The target is a SWIM-type domain-containing protein from unclassified Caudoviricetes.

Target sequence: MFYTIKKNSENSDYKISSFNDYETHPNNTYELKVRGRAVYCNCPASRHACRHVQMYWRTKEQSLLDKPNLIDFTNNSEMIVKPIKAFIVE

Starting antibody Fv, with heavy (HC) and light (LC) chains each numbered sequentially: VH: QVQLVQSGSELKKPGASVKVSCKASGYTFTDHLMNWVRQAPGQGLEWMGWIDPETGETTYAQGFTGRFVFSLDTSVSTAYLQISSLKAEDTAVYYCARLDEEKIGYTYDLIGFAVWGQGTTVTVSS VL: DIQMTQSPSTLSASVGDRVTITCRASQSISIYLAWYQQKPGKAPKLLIYKASNLQSGVPSRFSGSGSGTEFTLTISSLQPDDFATYYCQQYVGFEMTFGQGTKLEIK

The predicted pose of the binder on its target:
Amino acid sequence: MFYTIKKNSENSDYKISSFNDYETHPNNTYELKVRGRAVYCNCPASRHACRHVQMYWRTKEQSLLDKPNLIDFTNNSEMIVKPIKAFIVE
Amino acid sequence: QVQLVQSGSELKKPGASVKVSCKASGYTFTDHLMNWVRQAPGQGLEWMGWIDPETGETTYAQGFTGRFVFSLDTSVSTAYLQISSLKAEDTAVYYCARLDEEKIGYTYDLIGFAVWGQGTTVTVSS
Amino acid sequence: DIQMTQSPSTLSASVGDRVTITCRASQSISIYLAWYQQKPGKAPKLLIYKASNLQSGVPSRFSGSGSGTEFTLTISSLQPDDFATYYCQQYVGFEMTFGQGTKLEIK
């Protein structure tokens, strides 16, 4: 399972999508709402401490929020964010 | 102490422009979104939008996407609201308000508008 | 675009009364609702954030509850200083909209 983050074209918020293997259709898509330093995910798990918020910060740290990206999260202590050639979702 | 100090009251004629300032002190100006809120005489609070002092990004509420412009001078920790082509209906008190947040683990969560400017009265009359 | 509807628009009450003001969101805002108090000629003052958290320096007679779409502000024993206009606000949507306000008047 991997993830990608893509900025909404209409606002400052983001979508985070999960995928199984090499599928082009997301398993789940959630919203990441960004208000300055505050980041909120609308997923069921948590408002502010979910893994999706952690993925946002790691992706931002690597300057990949505005670029095609892939997030592989193999365990809680290690997350790999890397650039890819094109966005998987629209 | 955290403070937002706005410029003084303005009396303008229809068609003129006005620029309201909001000077921040006591905190790192780029850490918090700056919001603008309008209150017409005898009316409720109306959110106009925000500007991000870190990036310069703006968001305007529907109805404020034309004649209203948010801007910054980060060298003096000041946000500005400019209103062009003033109309009588622009008569109001204009507030700046900081979006506050609290640290939760590795990130921040929203508190709301805990710090407000004192308001600037803009009166538009012929 | 999330609309916030307050009720009542005006509330008359006496010192010592328990009062409740209601705010309804047109769609879920989770807990991201604030309550403000405003007196004539003054900037609004934050009372409650995240639906139920009391802001520092606010008297404990103020309390908030709710999540999702239905929220309440309660004043357990009304004091003379509490006669003001009260606003709810959602601050998680794209537009951070206010309710229309509730004017709390002395009976």

All structures and binding outcomes here are computed predictions, not assay measurements.

## Round 1: HC E57R

HC Glu57 forms a salt bridge with target Lys7. What happens when E57R reverses its charge?

The modelled interface improves, and this becomes the baseline. HC Arg57 packs against target Lys7 and Ser12 and hydrogen-bonds to the latter's backbone, while HC Glu54 gains a salt bridge to target Lys60. These gains may outweigh the repulsion between neighboring positive charges.

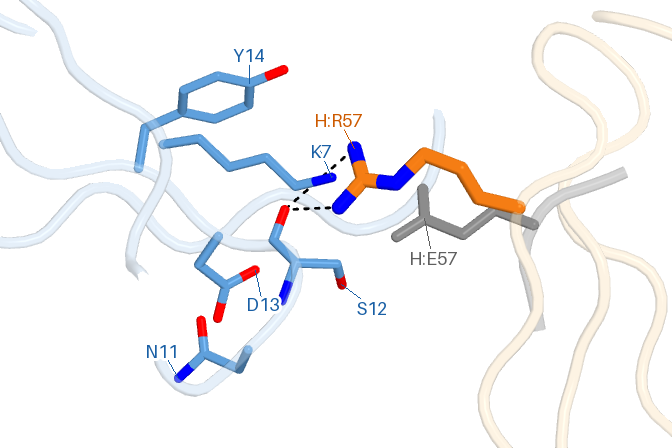
HC E57R near target Lys7 and Ser12, with the old side chain gray, the new one orange and target residues blue. Each close-up shows one of several predicted models, with close polar atoms joined by dashes; a bond that most other predictions lack is treated as absent in the text.

## Round 2: HC R57T

HC Arg57 now touches target Lys7 and Ser12. How does the shorter, neutral side chain of R57T compare?

Computed binding goes down, so arginine stays. No reliable pose emerges, leaving lost reach as only a possible explanation.

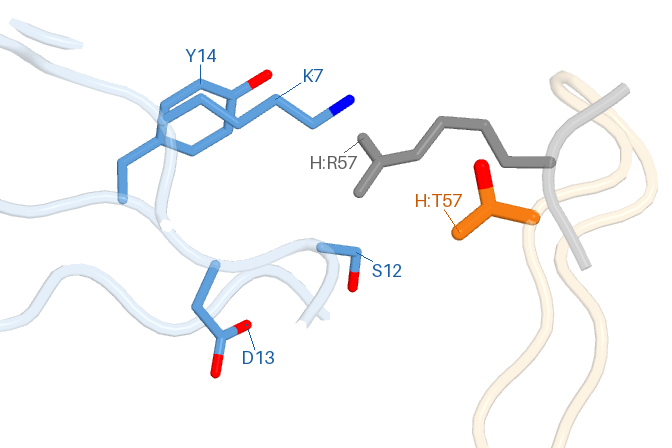
HC R57T near target Lys7 and Ser12.

## Round 3: HC D100S

HC Asp100, in CDR-H3, makes no consistent target contact. Does D100S matter?

The substitution is predicted to be tolerated, and the baseline stands. Serine makes no lasting contact either, which probably explains the indifference.

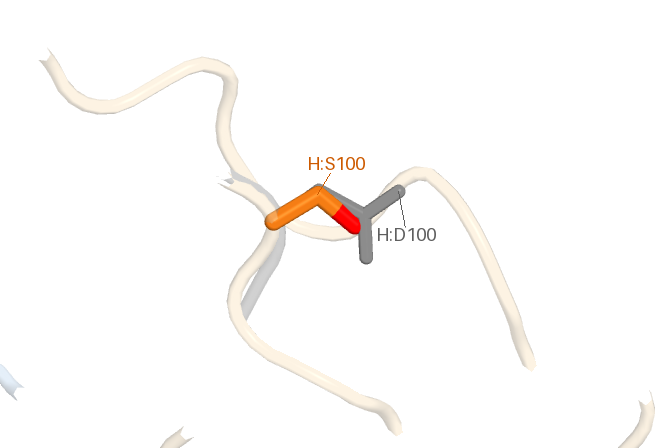
HC D100S, with no target residue close enough to draw.

## Round 4: HC D109L

HC Asp109, also in CDR-H3, hydrogen-bonds to target Tyr40 and rests against target His48. What does the hydrophobic substitution D109L do?

The modelled interaction gets weaker, and aspartate is kept. The binder cannot be placed confidently, but leucine's side chain cannot hydrogen-bond, a plausible cost.

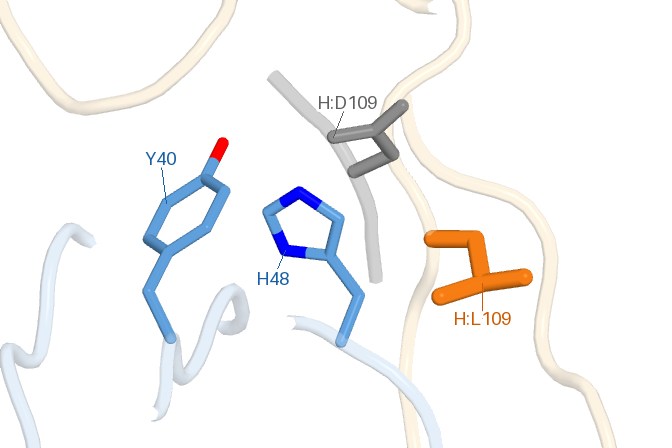
HC D109L beside target Tyr40 and His48.

## Round 5: HC D109S

What if D109S replaces the same aspartate, beside target Tyr40 and His48, with a small polar residue?

This variant is predicted to bind more weakly and is dropped. Its pose is uncertain, though the result suggests that a hydroxyl cannot stand in for the carboxylate.

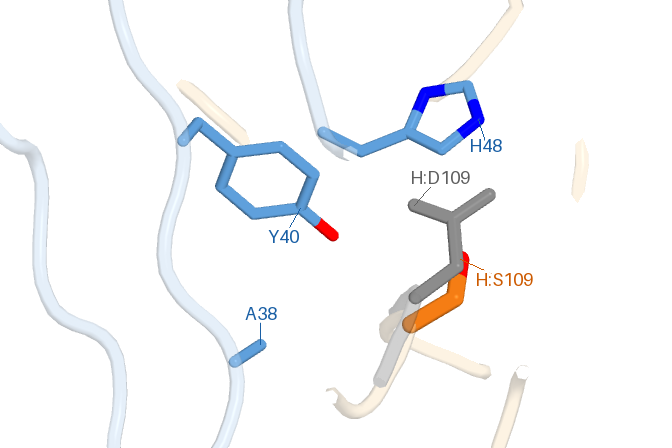
HC D109S with target Ala38, Tyr40 and His48.

## Round 6: HC D109Q

D109Q puts a longer, neutral amide where HC Asp109 meets target Tyr40 and His48. How does it fare?

The modelled interface deteriorates sharply, so aspartate remains. Again there is no dependable pose to inspect. Together, these replacements suggest that the site prefers a short, negatively charged side chain.

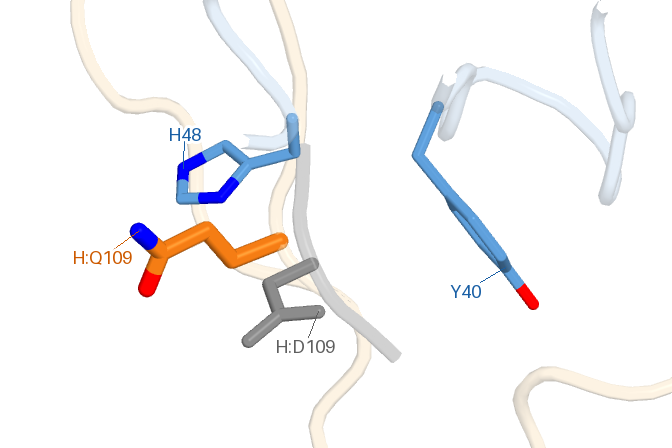
HC D109Q beside target Tyr40 and His48.

## Round 7: HC L110W

HC Leu110 in CDR-H3 packs against target Arg35, Ala38 and Tyr40, and its backbone hydrogen-bonds to that tyrosine. What follows from enlarging it with L110W?

Computed binding holds level, and leucine is retained. The pose shifts: tryptophan contacts target Ala38, Val39, Tyr40 and His48 and hydrogen-bonds to the valine's backbone. HC Arg57 gains a salt bridge to target Asp13, while HC Glu54 loses its bridge to target Lys60. Gains and losses seem to cancel.

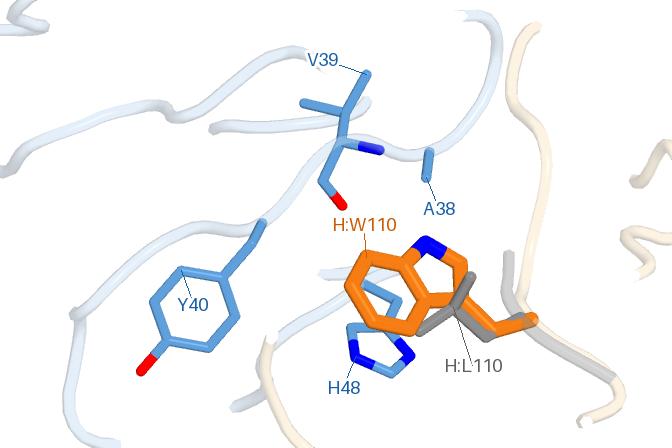
HC L110W with target Ala38, Val39, Tyr40 and His48, the old binder laid onto the new pose.

## Round 8: LC F94Q

LC Phe94 in CDR-L3 lies against target Asn11. What comes of exchanging its ring for an amide through F94Q?

The substitution is predicted to be advantageous and joins the baseline. Glutamine hydrogen-bonds to target Asp13, which probably suits this polar loop better than aromatic packing does.

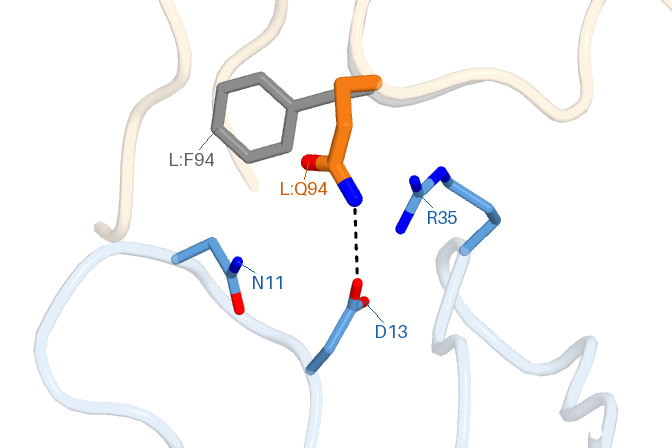
LC F94Q with target Asn11, Asp13 and Arg35.

## Round 9: HC E101Q

HC Glu101 in CDR-H3 engages target Arg37 through packing, a salt bridge and a hydrogen bond to its backbone. What if E101Q removes the charge?

The modelled interaction is about as strong, and the baseline is unchanged. Glutamine keeps the packing and hydrogen bond, suggesting that glutamate's salt bridge adds little.

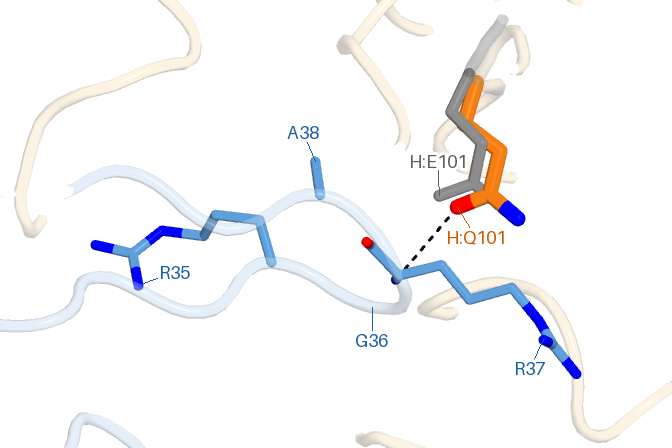
HC E101Q beside target Arg35 through Ala38.

## Round 10: HC E101D

E101D keeps the charge facing target Arg37 but shortens the side chain. Which way does binding move?

Computed binding goes up, and aspartate is carried forward. It retains only the salt bridge, but HC Asp31 gains a backbone-to-backbone hydrogen bond with target Arg37, and HC Trp50 meets target Arg35. HC Tyr106 and HC Tyr108 lose contacts. The shorter acid may let the loops settle differently, though the contacts do not clearly explain the gain.

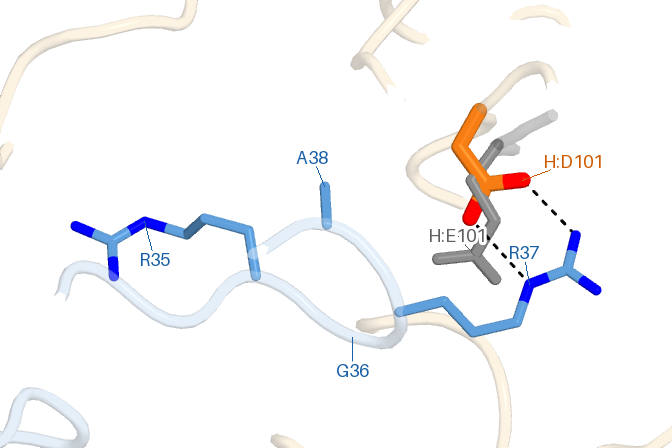
HC E101D beside target Arg35 through Ala38.

## Round 11: HC Y106F

In this baseline, HC Tyr106 of CDR-H3 has no persistent target contact. What is the effect of deleting its hydroxyl with Y106F?

The change is predicted to be tolerated but is not adopted. Phenylalanine packs against target Ala49 and Gln54, apparently with little net benefit.

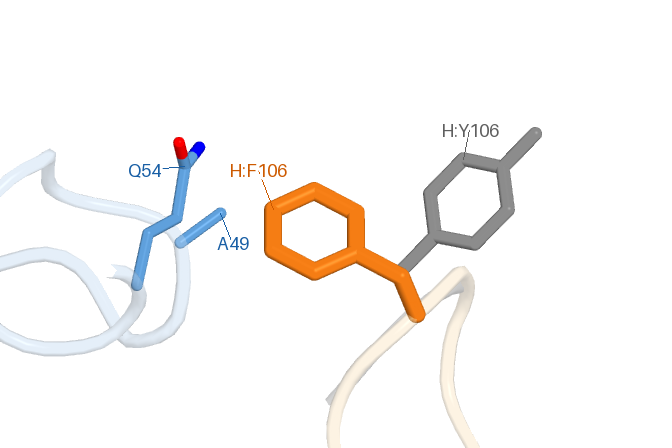
HC Y106F with target Ala49 and Gln54.

## Round 12: HC D109T/LC Q94R

HC Asp109 hydrogen-bonds to target Tyr40, and LC Gln94 to target Asp13. How does HC D109T/LC Q94R perform?

The modelled interface deteriorates, and neither substitution is kept. Threonine preserves the bond to target Tyr40, whereas arginine loses the bond to target Asp13 and only grazes target Arg35. That loss, or the more positive charge near a basic surface, could be responsible, but the two substitutions cannot be separated.

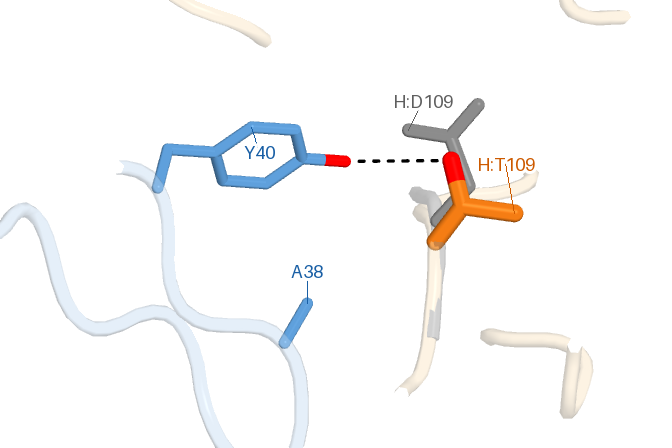
HC D109T with target Ala38 and Tyr40.

## Round 13: HC R57T

HC Arg57 still touches target Lys7 and Ser12, and now also hydrogen-bonds to target Tyr14 and forms a salt bridge with target Asp66. What does R57T do in this setting?

Computed binding is essentially unchanged, and the baseline stays. Threonine makes no stable contact, but new ones from LC Gly93 and LC Met96 to target Arg35, and LC Tyr32 to target Tyr40, may compensate. The contrast with round 2 suggests that this position's value depends on the surrounding design.

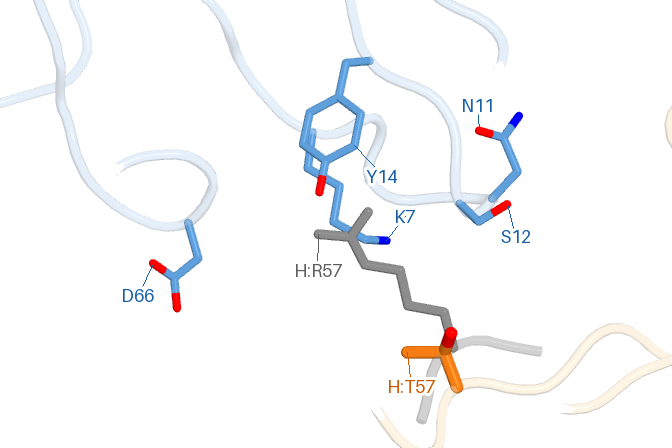
HC R57T with target Lys7, Ser12, Tyr14 and Asp66.

## Round 14: HC R57E/LC Y32D

HC Arg57 contacts target Lys7, Ser12, Tyr14 and Asp66, while LC Tyr32 in CDR-L1 just brushes target Tyr40. What happens when HC R57E/LC Y32D makes both acidic?

The design is predicted to bind more tightly and becomes the baseline. HC Glu57 regains its salt bridge to target Lys7 and touches target Ser12, and LC Asp32 forms a salt bridge with target Arg47. HC Asp109 moves its hydrogen bond from target Tyr40 to target His48, which HC Ile104 now contacts too. Better charge pairing is a likely reason, although neither substitution can be credited alone.

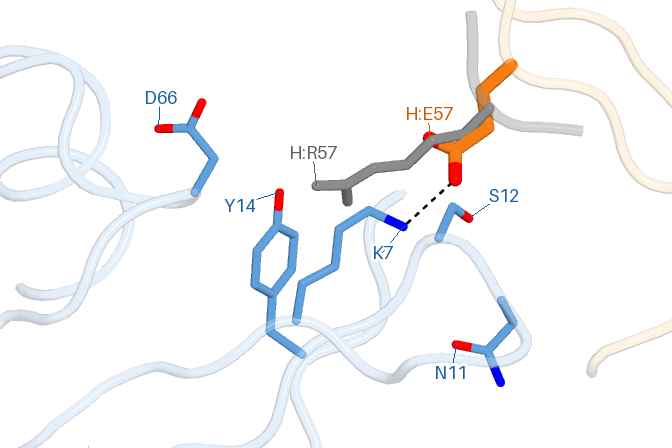
HC R57E with target Lys7, Ser12, Tyr14 and Asp66.

## Round 15: HC L33A

HC Leu33 in CDR-H1 sits against target Arg35 and Gly36. What results from trimming it with L33A?

The substitution is predicted to be severely damaging, so leucine stays. Alanine scarcely reaches target Gly36, and HC Glu57 loses its contact with target Ser12. Leucine's bulk probably fills a space that a methyl group cannot.

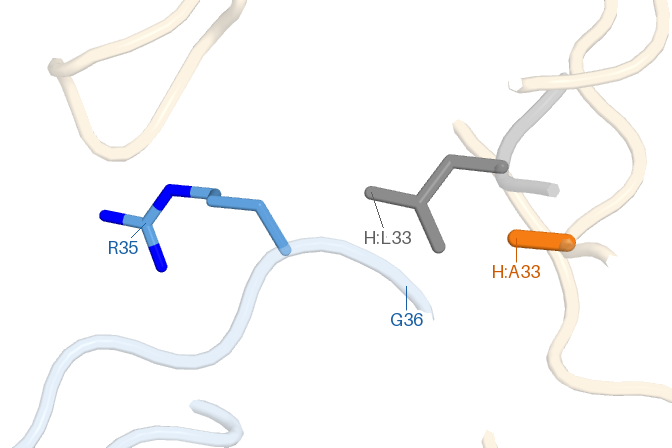
HC L33A beside target Arg35 and Gly36.

## Round 16: HC D31Y

HC Asp31 in CDR-H1 packs against target Arg37 and forms a salt bridge with it. How does the aromatic substitution D31Y compare?

The modelled interface is about as good, and aspartate is retained. Tyrosine keeps the packing without the bridge, a loss perhaps offset by a new salt bridge between HC Asp109 and target Arg47.

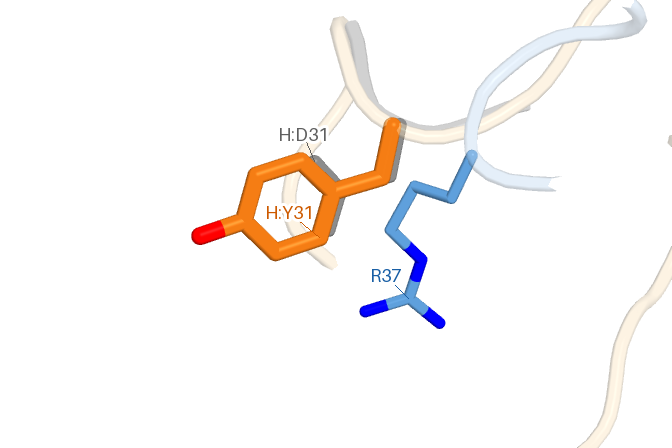
HC D31Y beside target Arg37.

## Round 17: HC E57Q

HC Glu57 pairs with target Lys7 and rests on target Ser12. What does neutralizing it with E57Q do?

Computed binding stays about the same, as does the choice of baseline. Glutamine hydrogen-bonds to target Lys7 and still touches target Ser12, so a neutral polar contact appears sufficient.

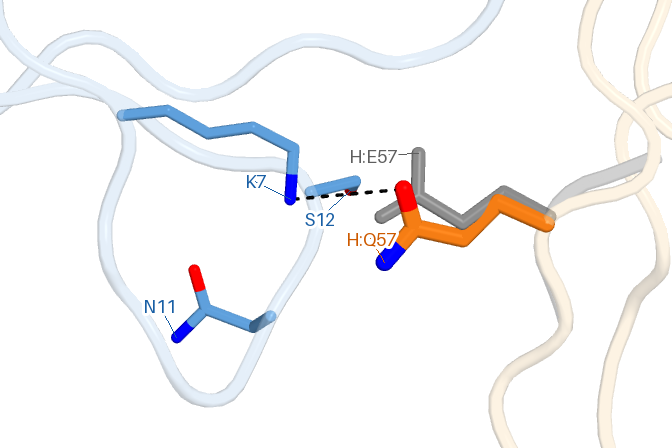
HC E57Q with target Lys7, Asn11 and Ser12.

## What the predictions favor

The best design comes from round 14 and carries HC E101D/LC Y32D/LC F94Q, with HC position 57 back at its original glutamate. It is predicted to bind far more tightly than the start, and its interface is modelled with moderate confidence.

Final sequence: VH: QVQLVQSGSELKKPGASVKVSCKASGYTFTDHLMNWVRQAPGQGLEWMGWIDPETGETTYAQGFTGRFVFSLDTSVSTAYLQISSLKAEDTAVYYCARLDDEKIGYTYDLIGFAVWGQGTTVTVSS VL: DIQMTQSPSTLSASVGDRVTITCRASQSISIDLAWYQQKPGKAPKLLIYKASNLQSGVPSRFSGSGSGTEFTLTISSLQPDDFATYYCQQYVGQEMTFGQGTKLEIK

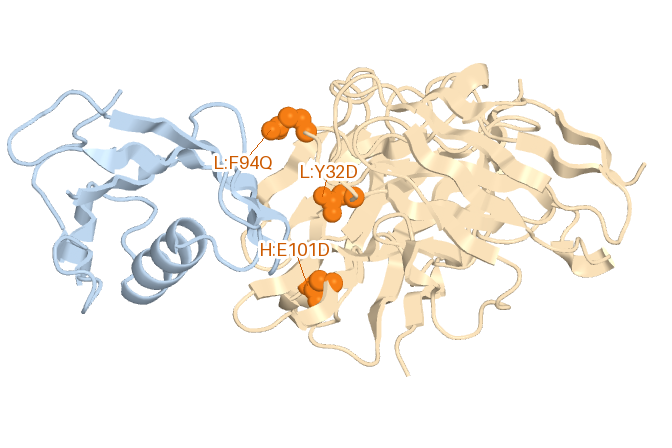
The final complex, with the target pale blue, the binder pale orange and side chains that differ from the start as orange spheres.

The predictions favor acidic and polar side chains around a packed center on target Arg35 through Tyr40. That center draws on HC Leu33, HC Tyr108, HC Leu110, LC Val92 and LC Met96. Of these, HC position 33 appears to need leucine's bulk, HC position 110 also accepts tryptophan, and the others are untested.

Around it, short acids are favored: HC Asp101 facing target Arg37, HC Asp109 near target Tyr40 and His48, and LC Asp32 facing target Arg47, though the last is tested only in a pair. LC position 94 does better with glutamine, a hydrogen-bond partner for target Asp13, than with phenylalanine. Not every salt bridge seems necessary, since HC positions 31 and 57 accept neutral residues that preserve contact.

The predictions argue against shrinking HC Leu33 to alanine and against replacing HC Asp109 with a neutral residue, whether alone or alongside arginine at LC position 94.